# Side-chain changes in a minibinder against NusB

The target was the transcription antitermination protein NusB from Hyphomonas neptunium.

Target sequence: MTQEMPFDVTRARRAGARLAAVQALYEMEQTEKSARATIREFMEDRLGLGPDGTPVEDADPDLFKSIVNSVVEHQAKIDTAILARLAEGWKLTRLDATMRALLRAGAAEFIAHQELSDAIILSEYVSLAHDFFDEGDAKFANAVLQNMGRDLRA

Starting binder sequence: MEPLTEREYRRAAIRAYLREGGDKEEAARRFPFRRARSPGMRRIRVAAFRRSLRRALRDPALREEYLR

Structure prediction before any mutation:
């Protein structure tokens, strides 16, 4: 007897939340909007329920807010961790802006969500890196995230 | 007429692909990047489209939701 496994709505919404968080962080940097203003815009226009309250959400709003707020709260620690993995003399501004947003979101999740294993968080953000970048850049993201998970959870 | 939100735009693009088929890469390029202000935003929107489409192709209930 063969049965189709049910779609995991919770996992799908968490994956969507991570993607939305990367997008929000990218936009915050490009527009210099506050986290509060950006979260409000996303909650109103980019995430959420349909008009009748039907759960047709692409992203988990609590995880989304947690990641964005955590990047702001721990920005110095996160950016220091990223800088430690760049070539000597490089600045964060030389890093691709999408890559910077992705690495910040991943680092924030390592800090804020101790209930999740390093492997789960790493796997989710490496999957996003493969969606955003070619193989070489995705391998770079994987290496940085792996090291940051170790450093930030030590 | 109110402009589509980014979410509505992505959902419309997925619906079109599910109904008409065709080249996944052309579908991704056709809708999300039309409104992107920068290469980075276009990259993110293409990724969002691809991930949502992949999920819709794997889940019959989600596919039907997109088609309605």
């Amino acid at each position: 007897m063969t049965q189709e496994m049910p779609f995991d709505v919770t996992r799908a919404r968490r994956a969507g939340a991570r993607l939305a968080a990367v997008q929000a962080l990218y936009e915050m940097e490009q527009t210099e909007k506050s986290a509060r203003a950006t979260i409000r815009e996303f909650m109103e226009d980019r995430l959420g329920l349909g008009p009748d309250g039907t759960p047709v959400e692409d992203a988990d709003p609590d995880l989304f807010k947690s990641i964005v707020n955590s990047v702001v709260e721990h920005q110095a620690k996160i950016d220091t961790a990223i800088l430690a993995r760049l070539a000597e003399g490089w600045k964060l501004t030389r890093l691709d802006a999408t890559m910077r947003a992705l690495l910040r979101a991943g680092a924030a999740e390592f800090i804020a969500h101790q209930e999740l294993s390093d492997a789960i968080i790493l796997s989710e953000y490496v999957s996003l890196a493969h969606d955003f970048f070619d193989e070489g850049d995705a391998k770079f993201a994987n290496a940085v995230l792996q090291n940051m998970g170790r450093d930030l959870r030590a | 007429m109110e402009p589509l939100t980014e979410r509505e735009y992505r959902r419309a693009a997925i619906r079109a692909y599910l109904r008409e088929g065709g080249d996944k890469e052309e579908a991704a390029r056709r809708f999300p990047f039309r409104r992107a202000r920068s290469p980075g935003m276009r990259r993110i929107r293409v990724a969002a489209f691809r991930r949502s489409l992949r999920r819709a192709l794997r889940d019959p209930a989600l596919r039907e939701e997109y088609l309605r």

All structures and effects on binding were computed predictions, presumably reasonable but never measured.

## S38->D and R51->F

With S38->D and R51->F, predicted affinity rose, and this variant became the running best. The starting binder could not be placed reliably on the target. Now D38, in a loop, hydrogen-bonded to target Y26, while F51, on helix 3, lay against target A15, G16 and L19. That small, nonpolar surface plausibly suited a flat ring better than a charged arginine, although the changes were not separated here.

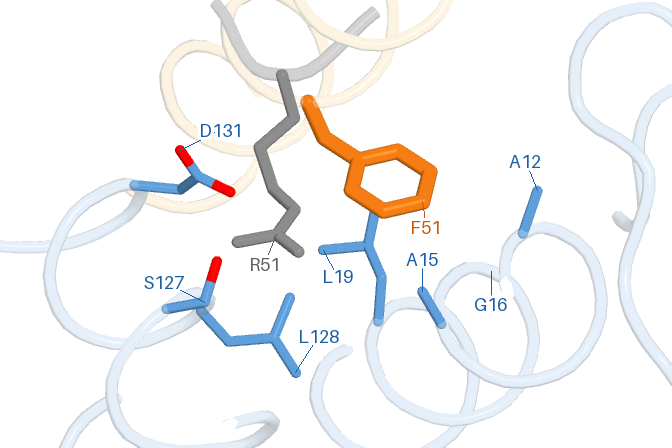
R51->F beside target A15, G16 and L19, with the old side chain gray, the new one orange and target residues blue. The close-ups each come from a single predicted structure, whose polar contacts are dashed; the text follows the consensus of the predictions, so the two can differ.

## G40->E

The sequence containing G40->E was predicted to bind more loosely and was set aside. G40, on helix 3, had only grazed target Y26 and T98, and with glutamate no reliable arrangement emerged. There may have been too little room for a charged side chain.

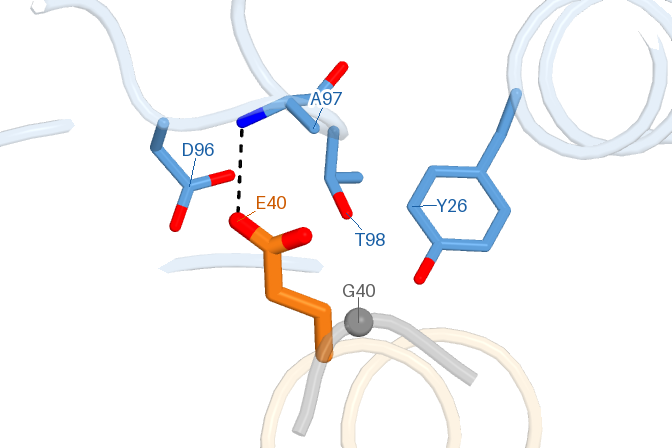
G40->E near target Y26, D96, A97 and T98.

## A48->K

Upon A48->K, the complex was predicted to form more readily, and the change was kept. The alanine on helix 3 had scarcely reached target L19. Lysine rested against it and hydrogen-bonded to target Q23, apparently using both its hydrocarbon stem and its polar tip.

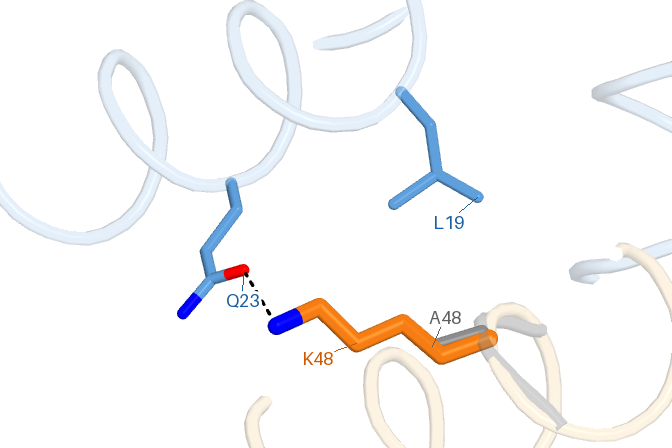
A48->K beside target L19 and Q23.

## F51->H and R54->Y

Together, F51->H and R54->Y made for a far worse predicted binder than the running best. H51 retained the phenylalanine's partners and added a hydrogen bond to the backbone of target A12. Further along helix 3, however, Y54 gave up the arginine's salt bridge to target D131, and binder A47 and R50 also lost contacts there. New interactions with target Q23 and D58 did not compensate. The missing charge, the more polar ring or both could have been responsible.

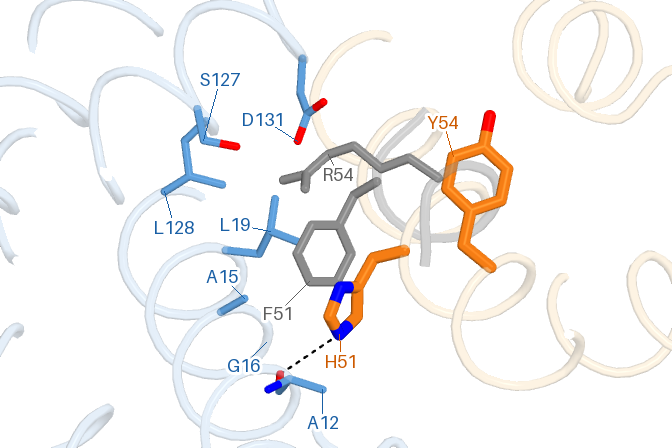
F51->H and R54->Y among target A12, A15, G16, L19 and D131.

## R55->I

Predicted affinity fell with R55->I, so arginine stayed. On helix 3, R55 had leaned on target A12, whereas isoleucine met target Y26, T98 and F132 in a repositioned complex. The hydrophobic side chain may have favored a different patch at the expense of the overall fit.

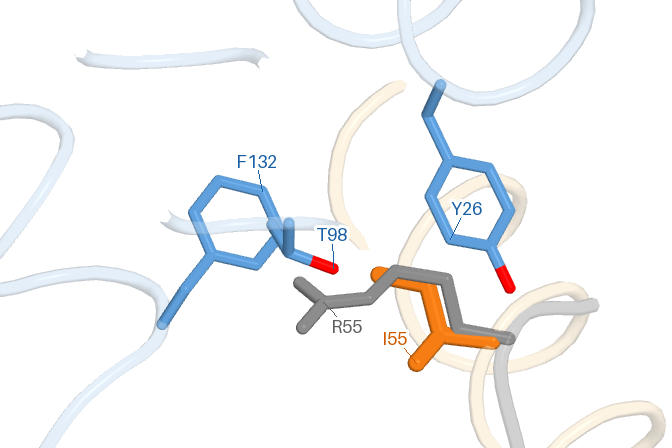
R55->I near target Y26, T98 and F132, with the old binder superimposed on the new pose.

## K48->L, R54->M and E65->I

The sequence containing K48->L, R54->M and E65->I was predicted to bind far more loosely and was dropped. Leucine still met target L19 but could not hydrogen-bond to Q23, and methionine lost the salt bridge to target D131. Binder position 65, on helix 4, merely brushed target V56 instead of T54. The binder also shifted, suggesting that the lost polar contacts had helped to orient helix 3.

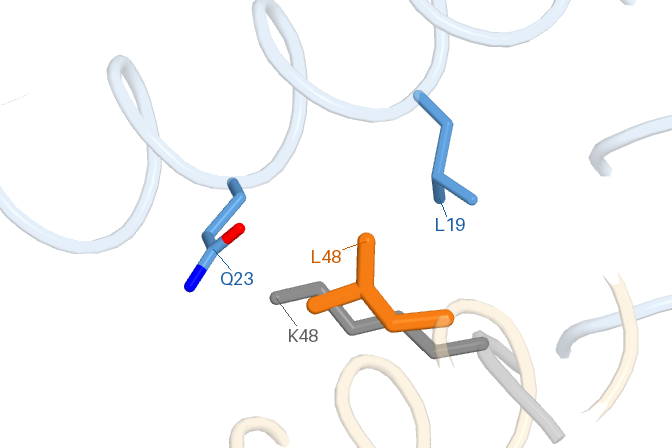
K48->L beside target L19 and Q23.

## R43->I and S52->M

Upon R43->I and S52->M, both on helix 3, the complex was predicted to form far less readily, and neither was kept. R43 had made a salt bridge to target D96, hydrogen-bonded to T98 and lain against T98, F132 and F133, while binder S52 had only skimmed target V56. The variant could not be placed with confidence. Losing the arginine seemed the likelier cause, though it was not tested alone.

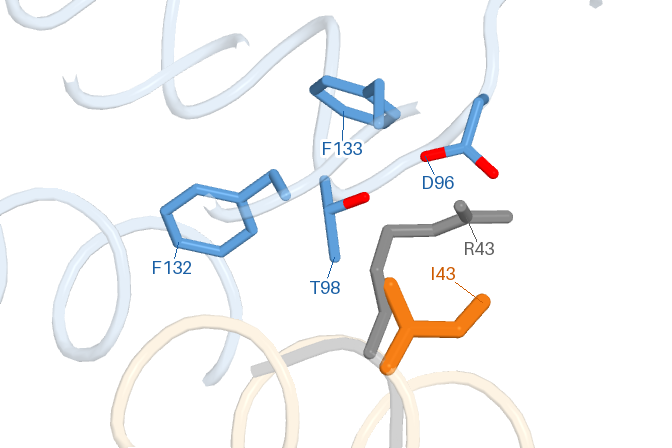
R43->I near target D96, T98, F132 and F133, with the variant superimposed on the earlier design's pose.

## F51->L and R54->E

The pair F51->L and R54->E made for a worse predicted binder, leaving the running best unchanged. Leucine touched target A15 but no longer covered G16 or L19. Glutamate, which shares the charge of target D131, lost the salt bridge and found no stable partner. Binder R43 and I44 also came away from target T98. Either change could have loosened the fit.

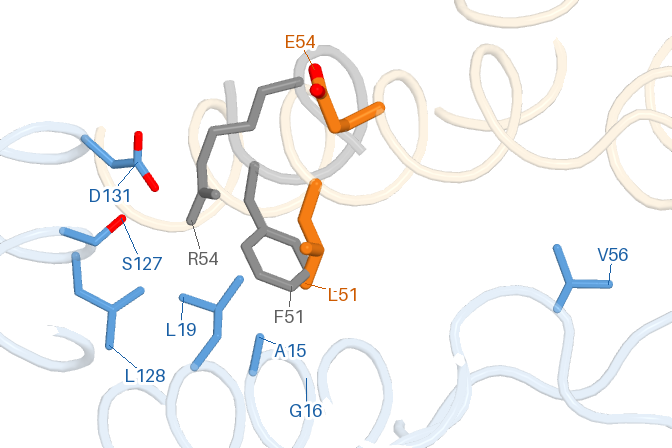
F51->L and R54->E among target A15, G16, L19 and D131.

## R7->M and R43->Y

With R7->M and R43->Y, predicted affinity went down, and both were discarded. On helix 1, methionine lost the arginine's salt bridge to target E57. Y43 retained only packing against target T98, without the links to D96, F132 and F133. Both changes removed a positive charge facing an acidic residue, which probably contributed.

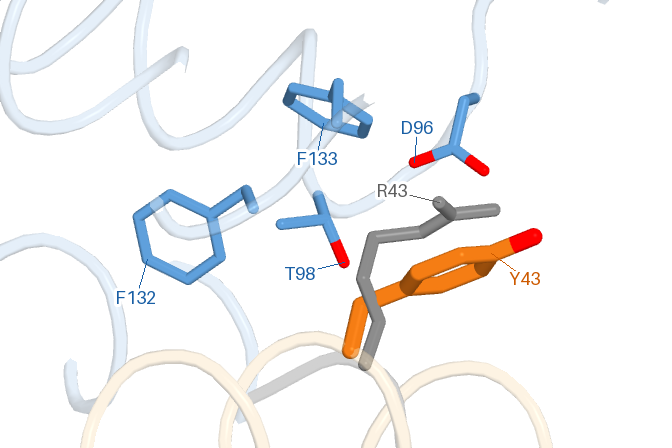
R43->Y beside target D96, T98, F132 and F133.

## R58->A and E65->R

The sequence containing R58->A and E65->R was predicted to bind more tightly and became the running best. Binder position 58, on helix 3, had no lasting contact before or after. E65 had hardly reached target T54, but R65 lay against target P51 and formed salt bridges with D52 and E57. Reversing the charge beside this acidic loop was the more evident explanation, although R58->A may also have contributed.

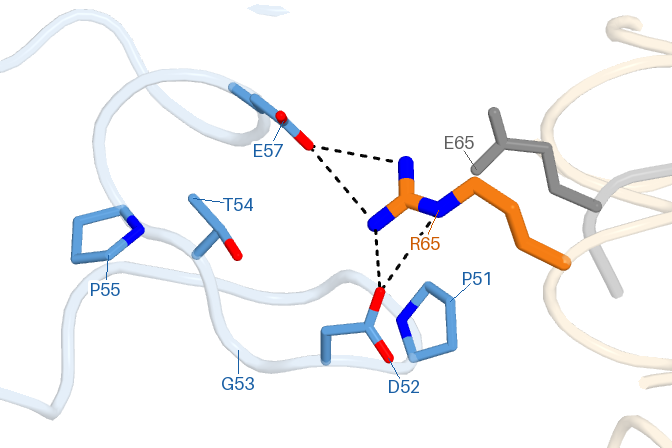
E65->R beside target P51, D52, T54 and E57.

## R7->F, F31->Y and S52->Y

Upon R7->F, F31->Y and S52->Y, the complex was predicted to form more readily, and all were carried forward. In the preceding running best, binder R7 and S52 had only skirted the acidic loop. F7 now covered target G50, P55 and V56, while Y52 rested on target P55 and hydrogen-bonded to the backbone of D58. Binder position 31, on helix 2, remained without a stable partner.

Binder R10 also gained hydrogen bonds to the backbone of target P55 and V56, and binder R15 a salt bridge to target D52. Aromatic rings pack well against proline and glycine, so they may have seated the loop for these polar contacts.

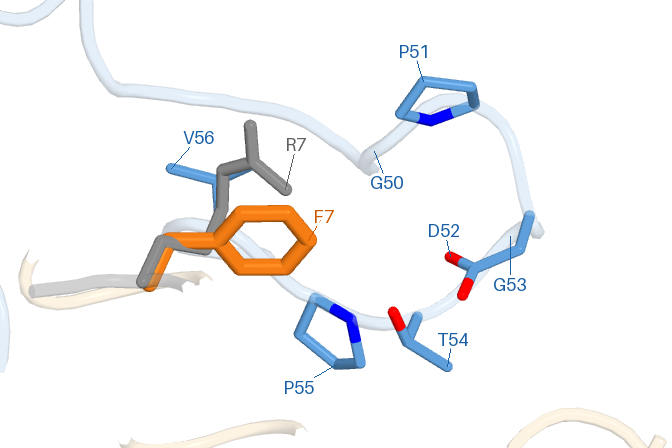
R7->F beside target G50, D52, P55 and V56.

## P32->F and R35->L

The loop changes P32->F and R35->L made for a worse predicted binder and were not retained. Neither position engaged the target consistently, before or after, so direct contacts did not explain the result. Binder F7 and R10 both lost hold of target P55, hinting at an indirect effect.

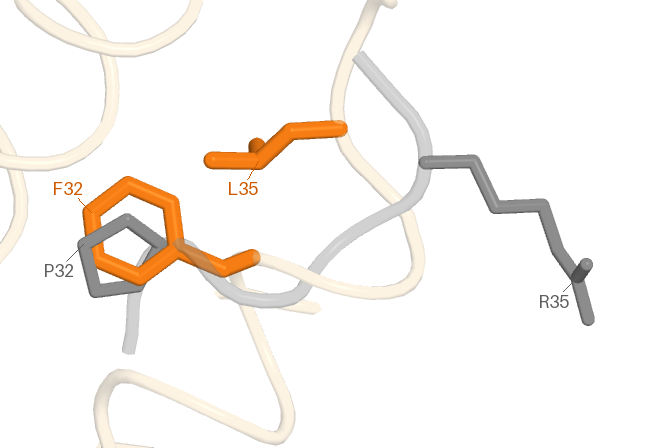
P32->F and R35->L, with no target residue near enough to be drawn.

## F7->I and R10->Q

Predicted affinity dropped steeply with F7->I and R10->Q, and the running best stood. Isoleucine met target R46 instead of G50, P55 and V56. Glutamine hydrogen-bonded to target E57 instead of the backbone of P55 and V56. Binder R11 and R15 lost their salt bridges to target D52, suggesting that the smaller side chains could not hold the loop along helix 1.

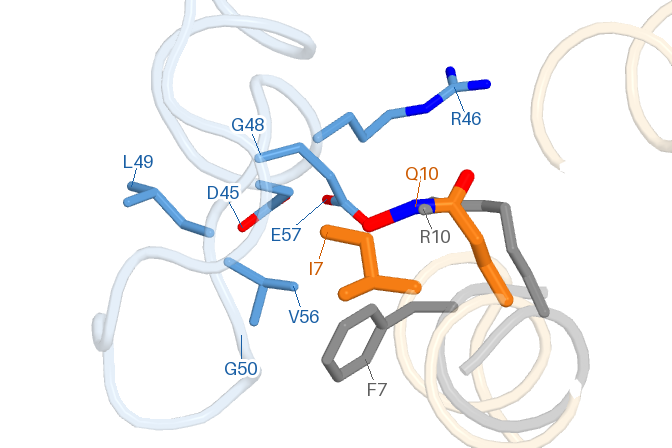
F7->I and R10->Q near target R46, G50, V56 and E57.

## F7->R, R37->P and R42->Y

The sequence containing F7->R, R37->P and R42->Y was predicted to bind more loosely and was set aside. R7 exchanged the ring's packing for a hydrogen bond to the backbone of target L49, and binder R11 and R15 again parted from target D52. Binder positions 37, in a loop, and 42, on helix 3, made no persistent contact in either form, so the lost ring was a plausible cause.

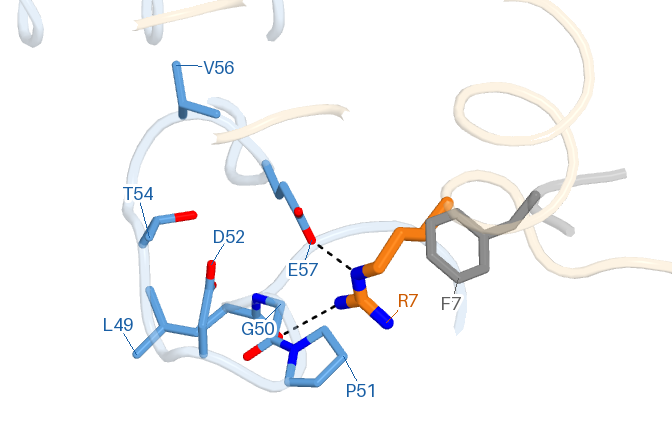
F7->R near target L49, G50, D52 and V56.

## R42->Y

Upon R42->Y alone, the complex was predicted to form about as readily, and the change was not adopted. Neither side chain engaged the target steadily, although binder M41 gained contact with target E27. The preceding loss therefore probably arose from F7->R, R37->P or both.

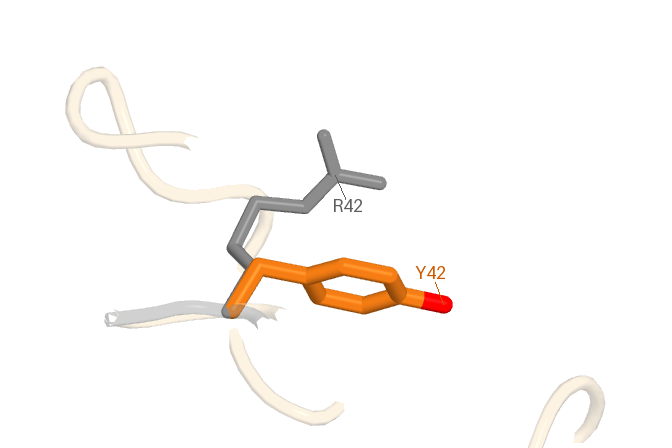
R42->Y, with no target residue near enough to be drawn.

## K48->A and F51->R

The reversions K48->A and F51->R made for a far worse predicted binder and were rejected. Alanine still touched target L19 but lost the hydrogen bond to Q23 and the salt bridge that lysine had by then formed with E57. R51 left target A15, G16 and L19 for S127, L128 and D131. The binder shifted, and its F7 and R10 lost contacts with the acidic loop. Even a new salt bridge to target D131 apparently could not replace the earlier anchoring.

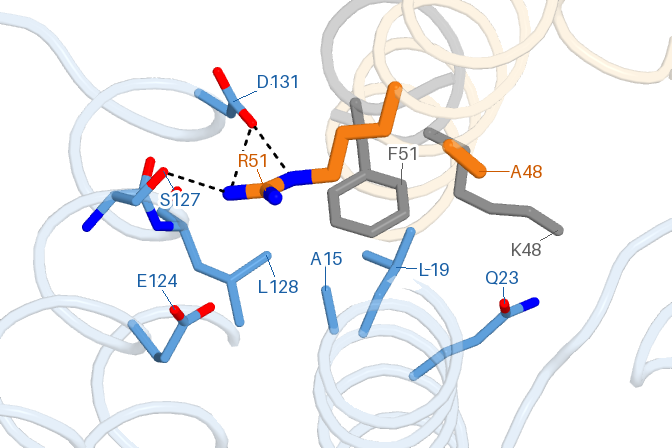
F51->R and K48->A among target A15, L19, Q23, S127 and D131.

## Y52->T and Y66->R

With Y52->T and Y66->R, predicted affinity fell sharply, and both tyrosines were retained. Y52 had engaged target P55 and the backbone of D58, while Y66, on helix 4, had covered target T54 and P55. Neither replacement held a stable contact, and binder F7 and R10 also let go of target P55. The rings seemed to enclose this proline jointly, though their separate contributions were unresolved.

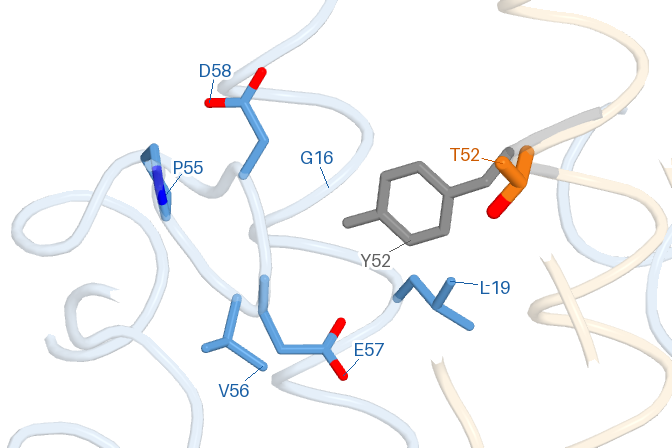
Y52->T near target P55, V56, E57 and D58.

## The final design

The overall best design carried R7->F, F31->Y, S38->D, A48->K, R51->F, S52->Y, R58->A and E65->R. It had a confidently modelled interface and was predicted to bind far better than the start.

Final binder sequence: MEPLTEFEYRRAAIRAYLREGGDKEEAARRYPFRRARDPGMRRIRVAKFRFYLRRALADPALRERYLR

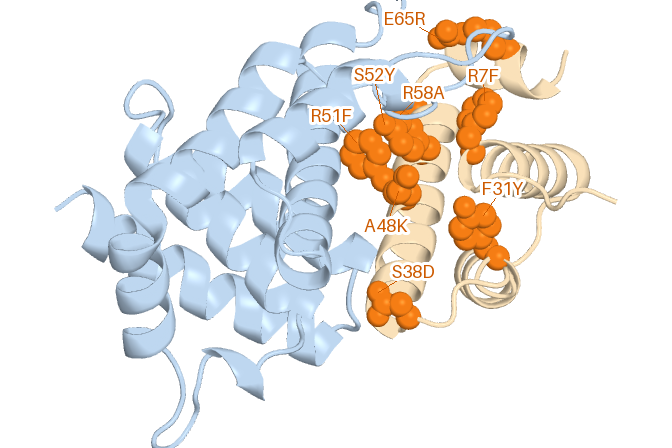
The final complex, with the target pale blue, the binder pale orange and side chains differing from the start as orange spheres.

## What NusB wanted from a binder

Along binder helix 3, the predictions favored a nonpolar ring flanked by long basic side chains. F51 covered target A15, G16 and L19, K48 reached target Q23 and E57, R43 linked target D96 with T98, F132 and F133, and R54 paired with target D131. Nearby, binder D38, M41 and I44 met target Y26.

At the target's acidic loop, the predictions favored aromatic residues at binder positions 7, 52 and 66 around target P55, with arginines at 10 and 65 bonding to the loop's backbone and at 11 and 15 pairing with target D52.

They disfavored glutamate at binder position 40, isoleucine at 55, removing the positive charge at 43, 48 or 54, and replacing the interface rings with smaller or charged side chains. Most of these preferences came from combined changes, so they were better supported as a pattern than position by position.